Editing a minibinder against a DUF1249 domain-containing protein

The target was a DUF1249 domain-containing protein from Pseudomonadota.

Target sequence: MTVFETPSEFHVAFDTLLAHTQRQLRLYDHDLSRFDIDHSPRHASLRAICVAGGGHRIELLLDDIRHVARDHPRLLQLVRDFGHVIEIRQADPAAPRPDLAFVLADRHGVMLRADKAAEHGTLHLDAPHDVIPLQQSFEAMWQRSQASVSATTLGL

Starting binder sequence: MRKEKRAYRKTKKLIRSGKKNQGKPDIFYFDKMMKKMRKALKPAGVSEKVVDKFFLNVFFFLLSGKLDKKAEKEFLKELKEILKKK

All structures and outcomes below were computed with a structural model, so they are plausible predictions that no measurement has confirmed.

1. The first edit was K49->D, in the binder's third helix, where the lysine lay against the target's H120. The design came out behind in the prediction, so the starting sequence remained the parent, meaning the best design so far and the basis for the next edit. The aspartate only grazed H120. It was probably too short to replace the lysine's contact, and its negative charge may have been a poor match for the target's nearby E5.

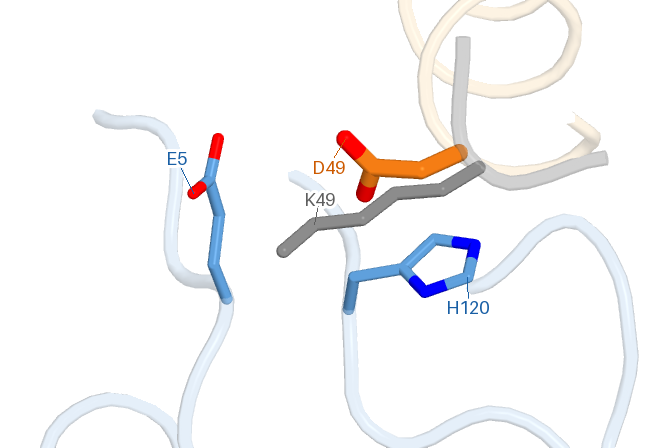
K49->D beside target residues E5 and H120, with the old side chain in gray, the new one in orange and the target's residues in blue. These views use one predicted model apiece and draw its polar contacts as dashes; the text follows the consensus of the predictions, so the two can differ.

2. M34->S changed a methionine in the binder's second helix that rested on the target's A114. This was a predicted gain, and the design became the parent. The serine hardly reached A114, but the binder's D31 now settled against the target's L100, while the binder's F28 lost touch with the target's R97. Removing a long side chain may have let this helix sit more comfortably against the target loop that carries L100.

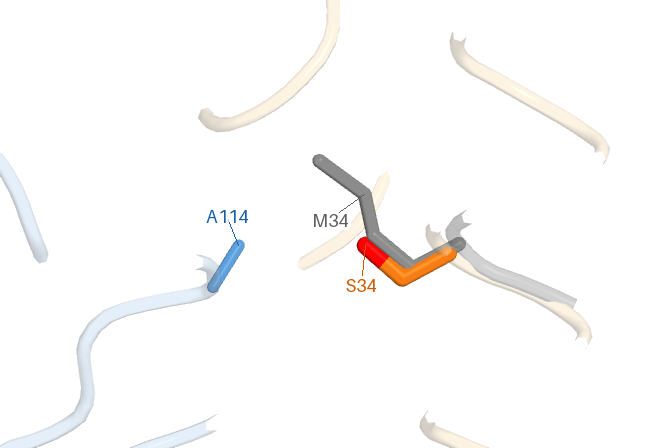
M34->S with the target's A114.

3. D31->W replaced a second-helix aspartate that contacted the target's P98, D99 and L100 and hydrogen-bonded to the backbone of D99 and L100, despite lying close to the negative charge of D99. The calculation strongly disfavored it. The tryptophan still touched P98 and D99 and hydrogen-bonded to D99, but the backbone bonds and the L100 contact were gone. A carboxylate can accept hydrogen bonds from backbone NH groups, whereas the ring nitrogen of tryptophan is a donor. Those backbone bonds were probably worth far more than relief from charge repulsion.

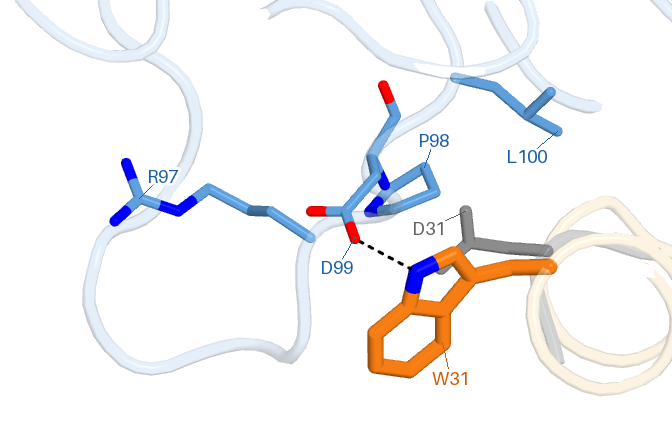
D31->W with the target loop residues R97, P98, D99 and L100.

4. F28->E put an acid in the second helix where a phenylalanine had leaned on the target's P96 and P98. The design was predicted to bind worse than the parent. The glutamate kept only the P96 contact, and the binder's I27 lost a backbone hydrogen bond to the target's S137. Proline rings offer a largely nonpolar surface, which likely gave a charged group little in return for displacing its surrounding water.

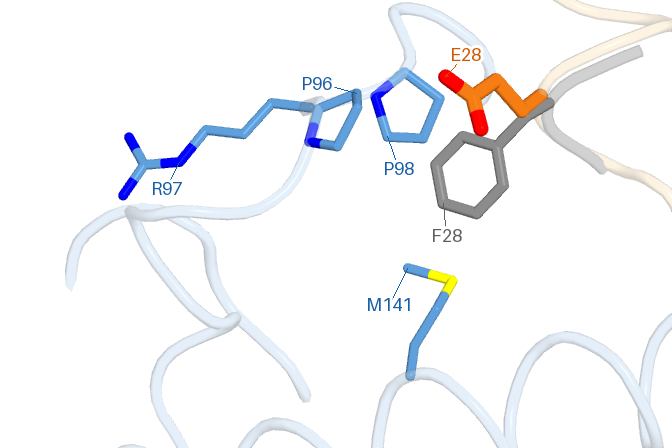
F28->E among the target's P96, R97, P98 and M141.

5. L56->M altered a third-helix leucine nestled among the target's L112, R113, A114, G121 and T122. The result was a predicted loss, and leucine stayed. Methionine reached the same residues except R113. Elsewhere, the binder's F60 gained contact with the target's V110 and L112, the binder's K53 left the target's V3, and the salt bridges to the target's D99 and D115 were rearranged or lost. Compact, branched leucine may have fitted this strand surface better than a longer, more flexible chain.

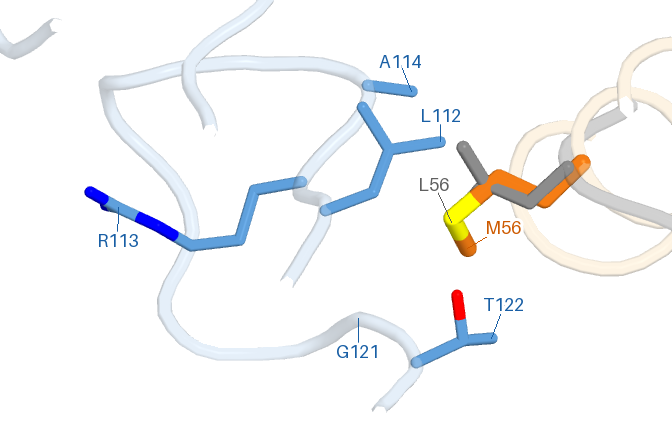
L56->M against the target's L112, R113, A114, G121 and T122.

6. E48->K reversed the charge of a third-helix residue that had only brushed the target's H120. The calculation favored the edit, and it joined S34 in the new parent. The lysine lay against the target's D115 and formed a salt bridge with it. The binder's R38 switched from D115 to the target's D99, taking over that salt bridge from the binder's K35. The likely benefit was that a nearly idle acid near an acidic loop had become a complementary charge.

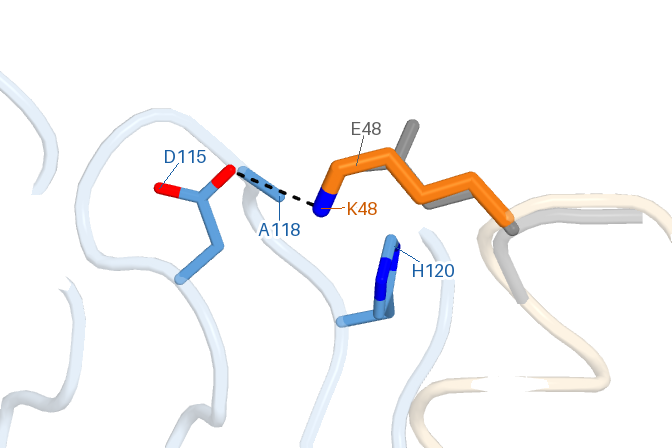
E48->K near the target's D115, A118 and H120.

7. This design combined S34->A, D52->Q and L63->N. In the parent, S34 skimmed the target's A114, D52 touched the target's A114 and H120 and hydrogen-bonded to the latter, and L63 sat on D130, P133 and L134 of a target helix. Together the edits were predicted to destabilize the complex, and none was kept. A34 had no consistent contact, while Q52 retained the aspartate's contacts and added a hydrogen bond to the target's D115. N63 hydrogen-bonded to D130 and still touched P133, but lost L134. The new polar bonds may not have repaid the lost nonpolar contact, although the cost could not be assigned to any single edit.

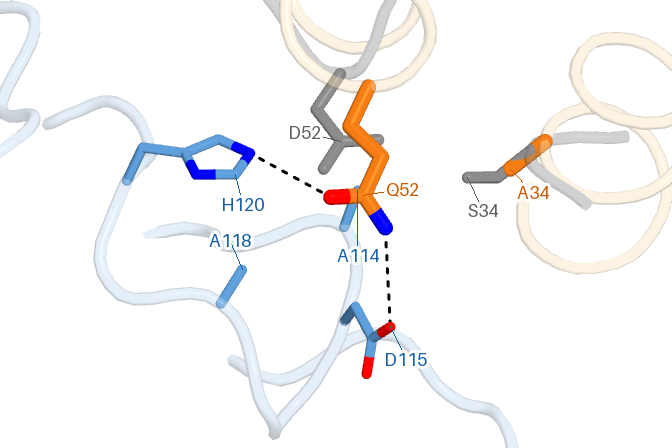
D52->Q and S34->A with the target's A114, D115, A118 and H120.

8. F55->R replaced a third-helix phenylalanine that made only glancing contact with the target's L100 and A114. In the prediction, this design fell behind the parent. The arginine lay on A114 and formed a salt bridge with the target's D115, but the binder's D52 now sat close to that same negative charge. The binder's I27 and D31 also lost their respective contacts with the target's F102 and L100. The added salt bridge apparently came at the expense of the neighboring helix's fit.

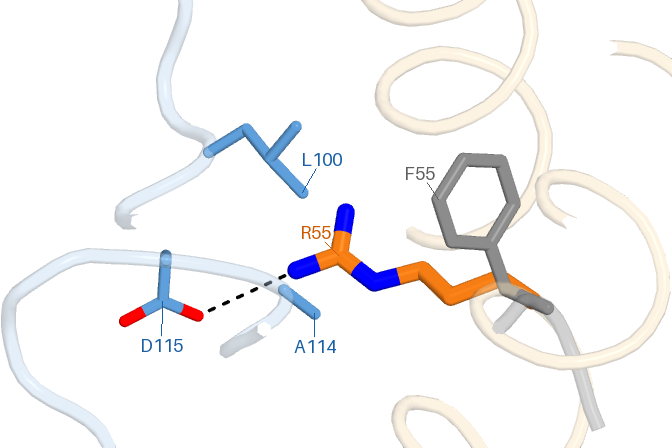
F55->R with the target's L100, A114 and D115.

9. F28->V put a smaller nonpolar side chain in place of the ring that touched the target's P96 and P98. Predicted binding was essentially unchanged, and the parent was retained. Valine contacted only P96, just as glutamate had in design 4. That comparison suggested that losing the P98 contact was tolerable, and that the glutamate had more likely suffered from its charge.

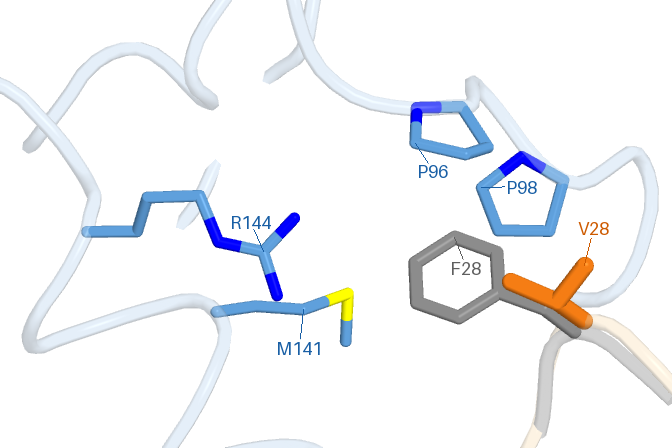
F28->V among the target's P96, P98, M141 and R144.

10. G18->A, F28->Y and S64->G were made together. G18, in the binder's first helix, had no lasting contact with the target, F28 lay on the target's P96 and P98, and S64, in the third helix, lightly touched the target's H129 and D130. The combination came out ahead in the prediction, and all three edits passed into the parent. A18 stayed out of contact, Y28 remained on the prolines, and G64 just reached D130. The binder's P25 also gained a backbone hydrogen bond to the target's S137. Alanine may have steadied its helix, or glycine may have made room near D130, but no edit was tested alone.

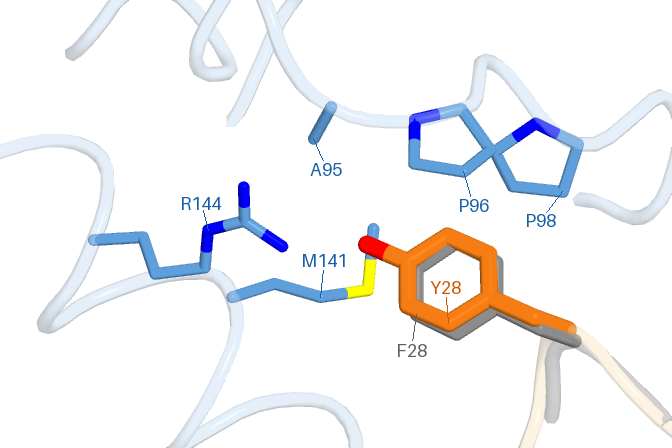
F28->Y with the target's A95, P96, P98, M141 and R144.

11. The next design carried G23->E, Y28->F and D31->W. G23, in a binder loop, was in faint contact with the target's P133, and Y28 rested on the target's P96 and P98. D31 touched the target's P98 and L100 and hydrogen-bonded to the backbone of D99 and L100. The predicted loss was large, and the edits were dropped. The model could not place the binder on the target reliably, so there were no new contacts to interpret. D31->W was the natural suspect after design 3, though the other edits may have contributed.

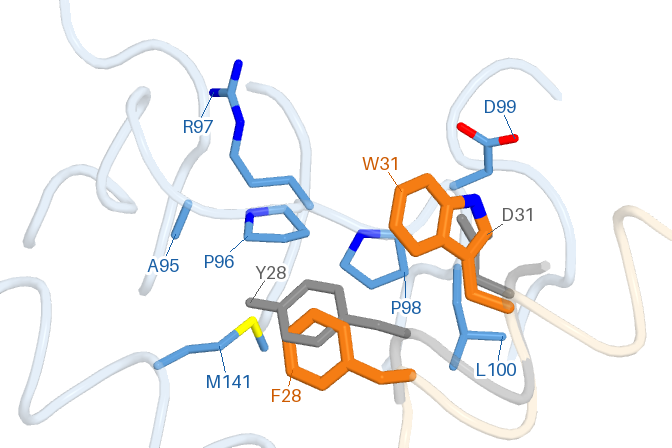
D31->W and Y28->F with the target's loop from A95 to L100 and its M141.

12. K48->I, L63->H and K66->T came as a set. The binder's K48 and K66 had formed salt bridges with the target's D115 and D130, respectively, and its L63 had leaned on the target's L134. This design was predicted to bind far worse than the parent. I48 only grazed the target's H120, H63 scarcely met the target's H129 and P133, and T66 held no stable contact. Losing the charge pairs along with a nonpolar contact plausibly explained the drop, but the share of each remained unknown.

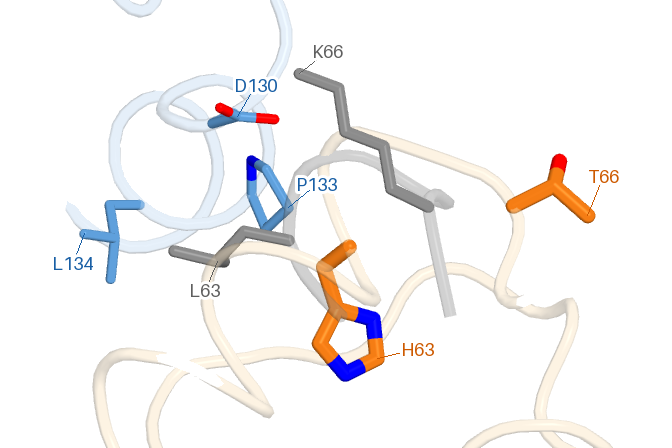
L63->H and K66->T beside the target's D130, P133 and L134.

13. K49->R exchanged one basic residue for another where the lysine now lay against the target's E5 and H120. The calculation put the design about level with the parent, so lysine was kept. Arginine touched the same residues. Taken with the aspartate in design 1, this suggested that a long, positive side chain suited the position and that its exact end group mattered little.

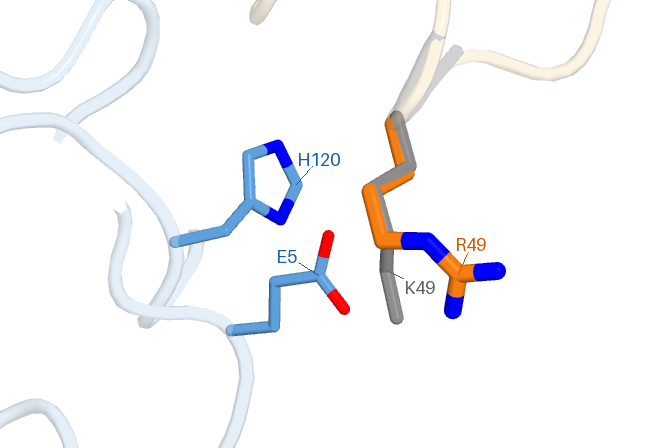
K49->R with the target's E5 and H120.

14. G64->H added a side chain where glycine had made marginal contact with the target's D130. The edit was disfavored by the calculation. Histidine touched the target's H129 and D130 and hydrogen-bonded to D130, but the binder's K66 lost its salt bridge to that aspartate. The binder's L56 and F59 also lost their respective contacts with the target's R113 and L100. The ring may have displaced a better partner for D130 and nudged the third helix out of position.

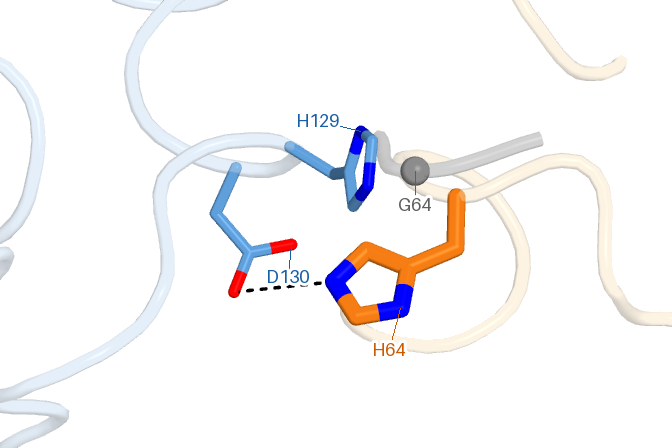
G64->H beside the target's H129 and D130.

15. S34->V changed the serine that sat just within reach of the target's A114. It was predicted to destabilize the complex severely. Valine touched A114 no more firmly, while the binder's P25 lost its contacts with the target's P133 and Q136 and its backbone hydrogen bond to S137. The local contacts did not explain so large an effect. Valine branches close to the backbone and is a relatively poor fit in helices, so it may have shifted the way the second helix sat.

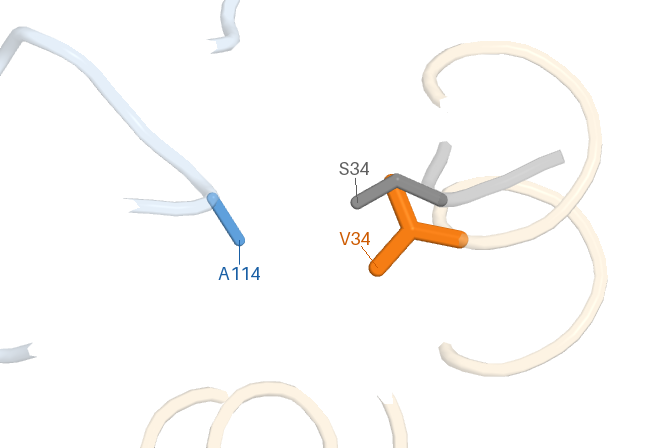
S34->V with the target's A114.

The best design overall was design 10, which carried M34->S, E48->K, G18->A, F28->Y and S64->G. It was predicted to bind far better than the starting binder, and its interface was modelled with confidence.

Final binder sequence: MRKEKRAYRKTKKLIRSAKKNQGKPDIYYFDKMSKKMRKALKPAGVSKKVVDKFFLNVFFFLLGGKLDKKAEKEFLKELKEILKKK

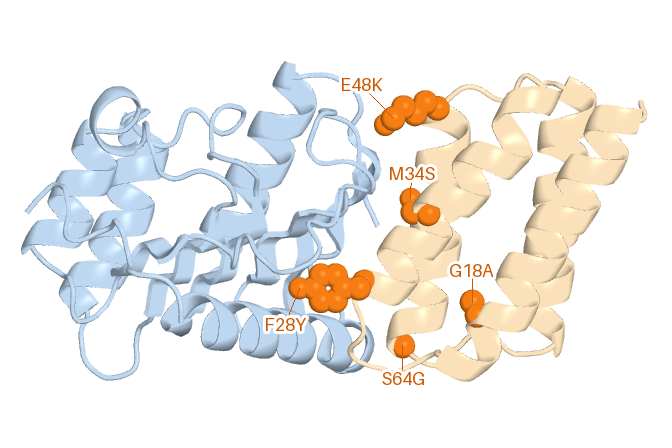
The whole final complex, with the target in pale blue, the binder in pale orange and the side chains that differ from the start as orange spheres.

On the binder's second helix, the predictions favored an aspartate at 31 to accept hydrogen bonds from the backbone of the target's D99 and L100. They also favored an aromatic or nonpolar residue at 28, facing the target's P96 and P98, and a small serine over methionine or valine at 34. The binder's P25 and I27, never edited, added contacts around the target's S137, with I27 also reaching L100 and F102.

On the third helix, nonpolar residues carried much of the modelled interface. Leucine was preferred to methionine at 56, on the target's strands around L112 and T122. The binder's F59, F60 and L63 extended that surface, although the phenylalanines were never varied and L63 was changed only in combinations. Around this core, the predictions favored long, positive side chains: lysine at 48 for the target's D115, and lysine or arginine at 49 for its E5 and H120. The binder's R38 and K66 likewise paired with the target's D99 and D130, while the binder's D52 hydrogen-bonded to H120.

The calculations argued against tryptophan at 31, acids at 28, 48 or 49, added bulk at 34 or 64, and arginine at 55. Several disfavored designs gained a hydrogen bond or salt bridge while losing contacts elsewhere, so the predictions favored preserving the fit of both helices over adding a polar contact at its expense.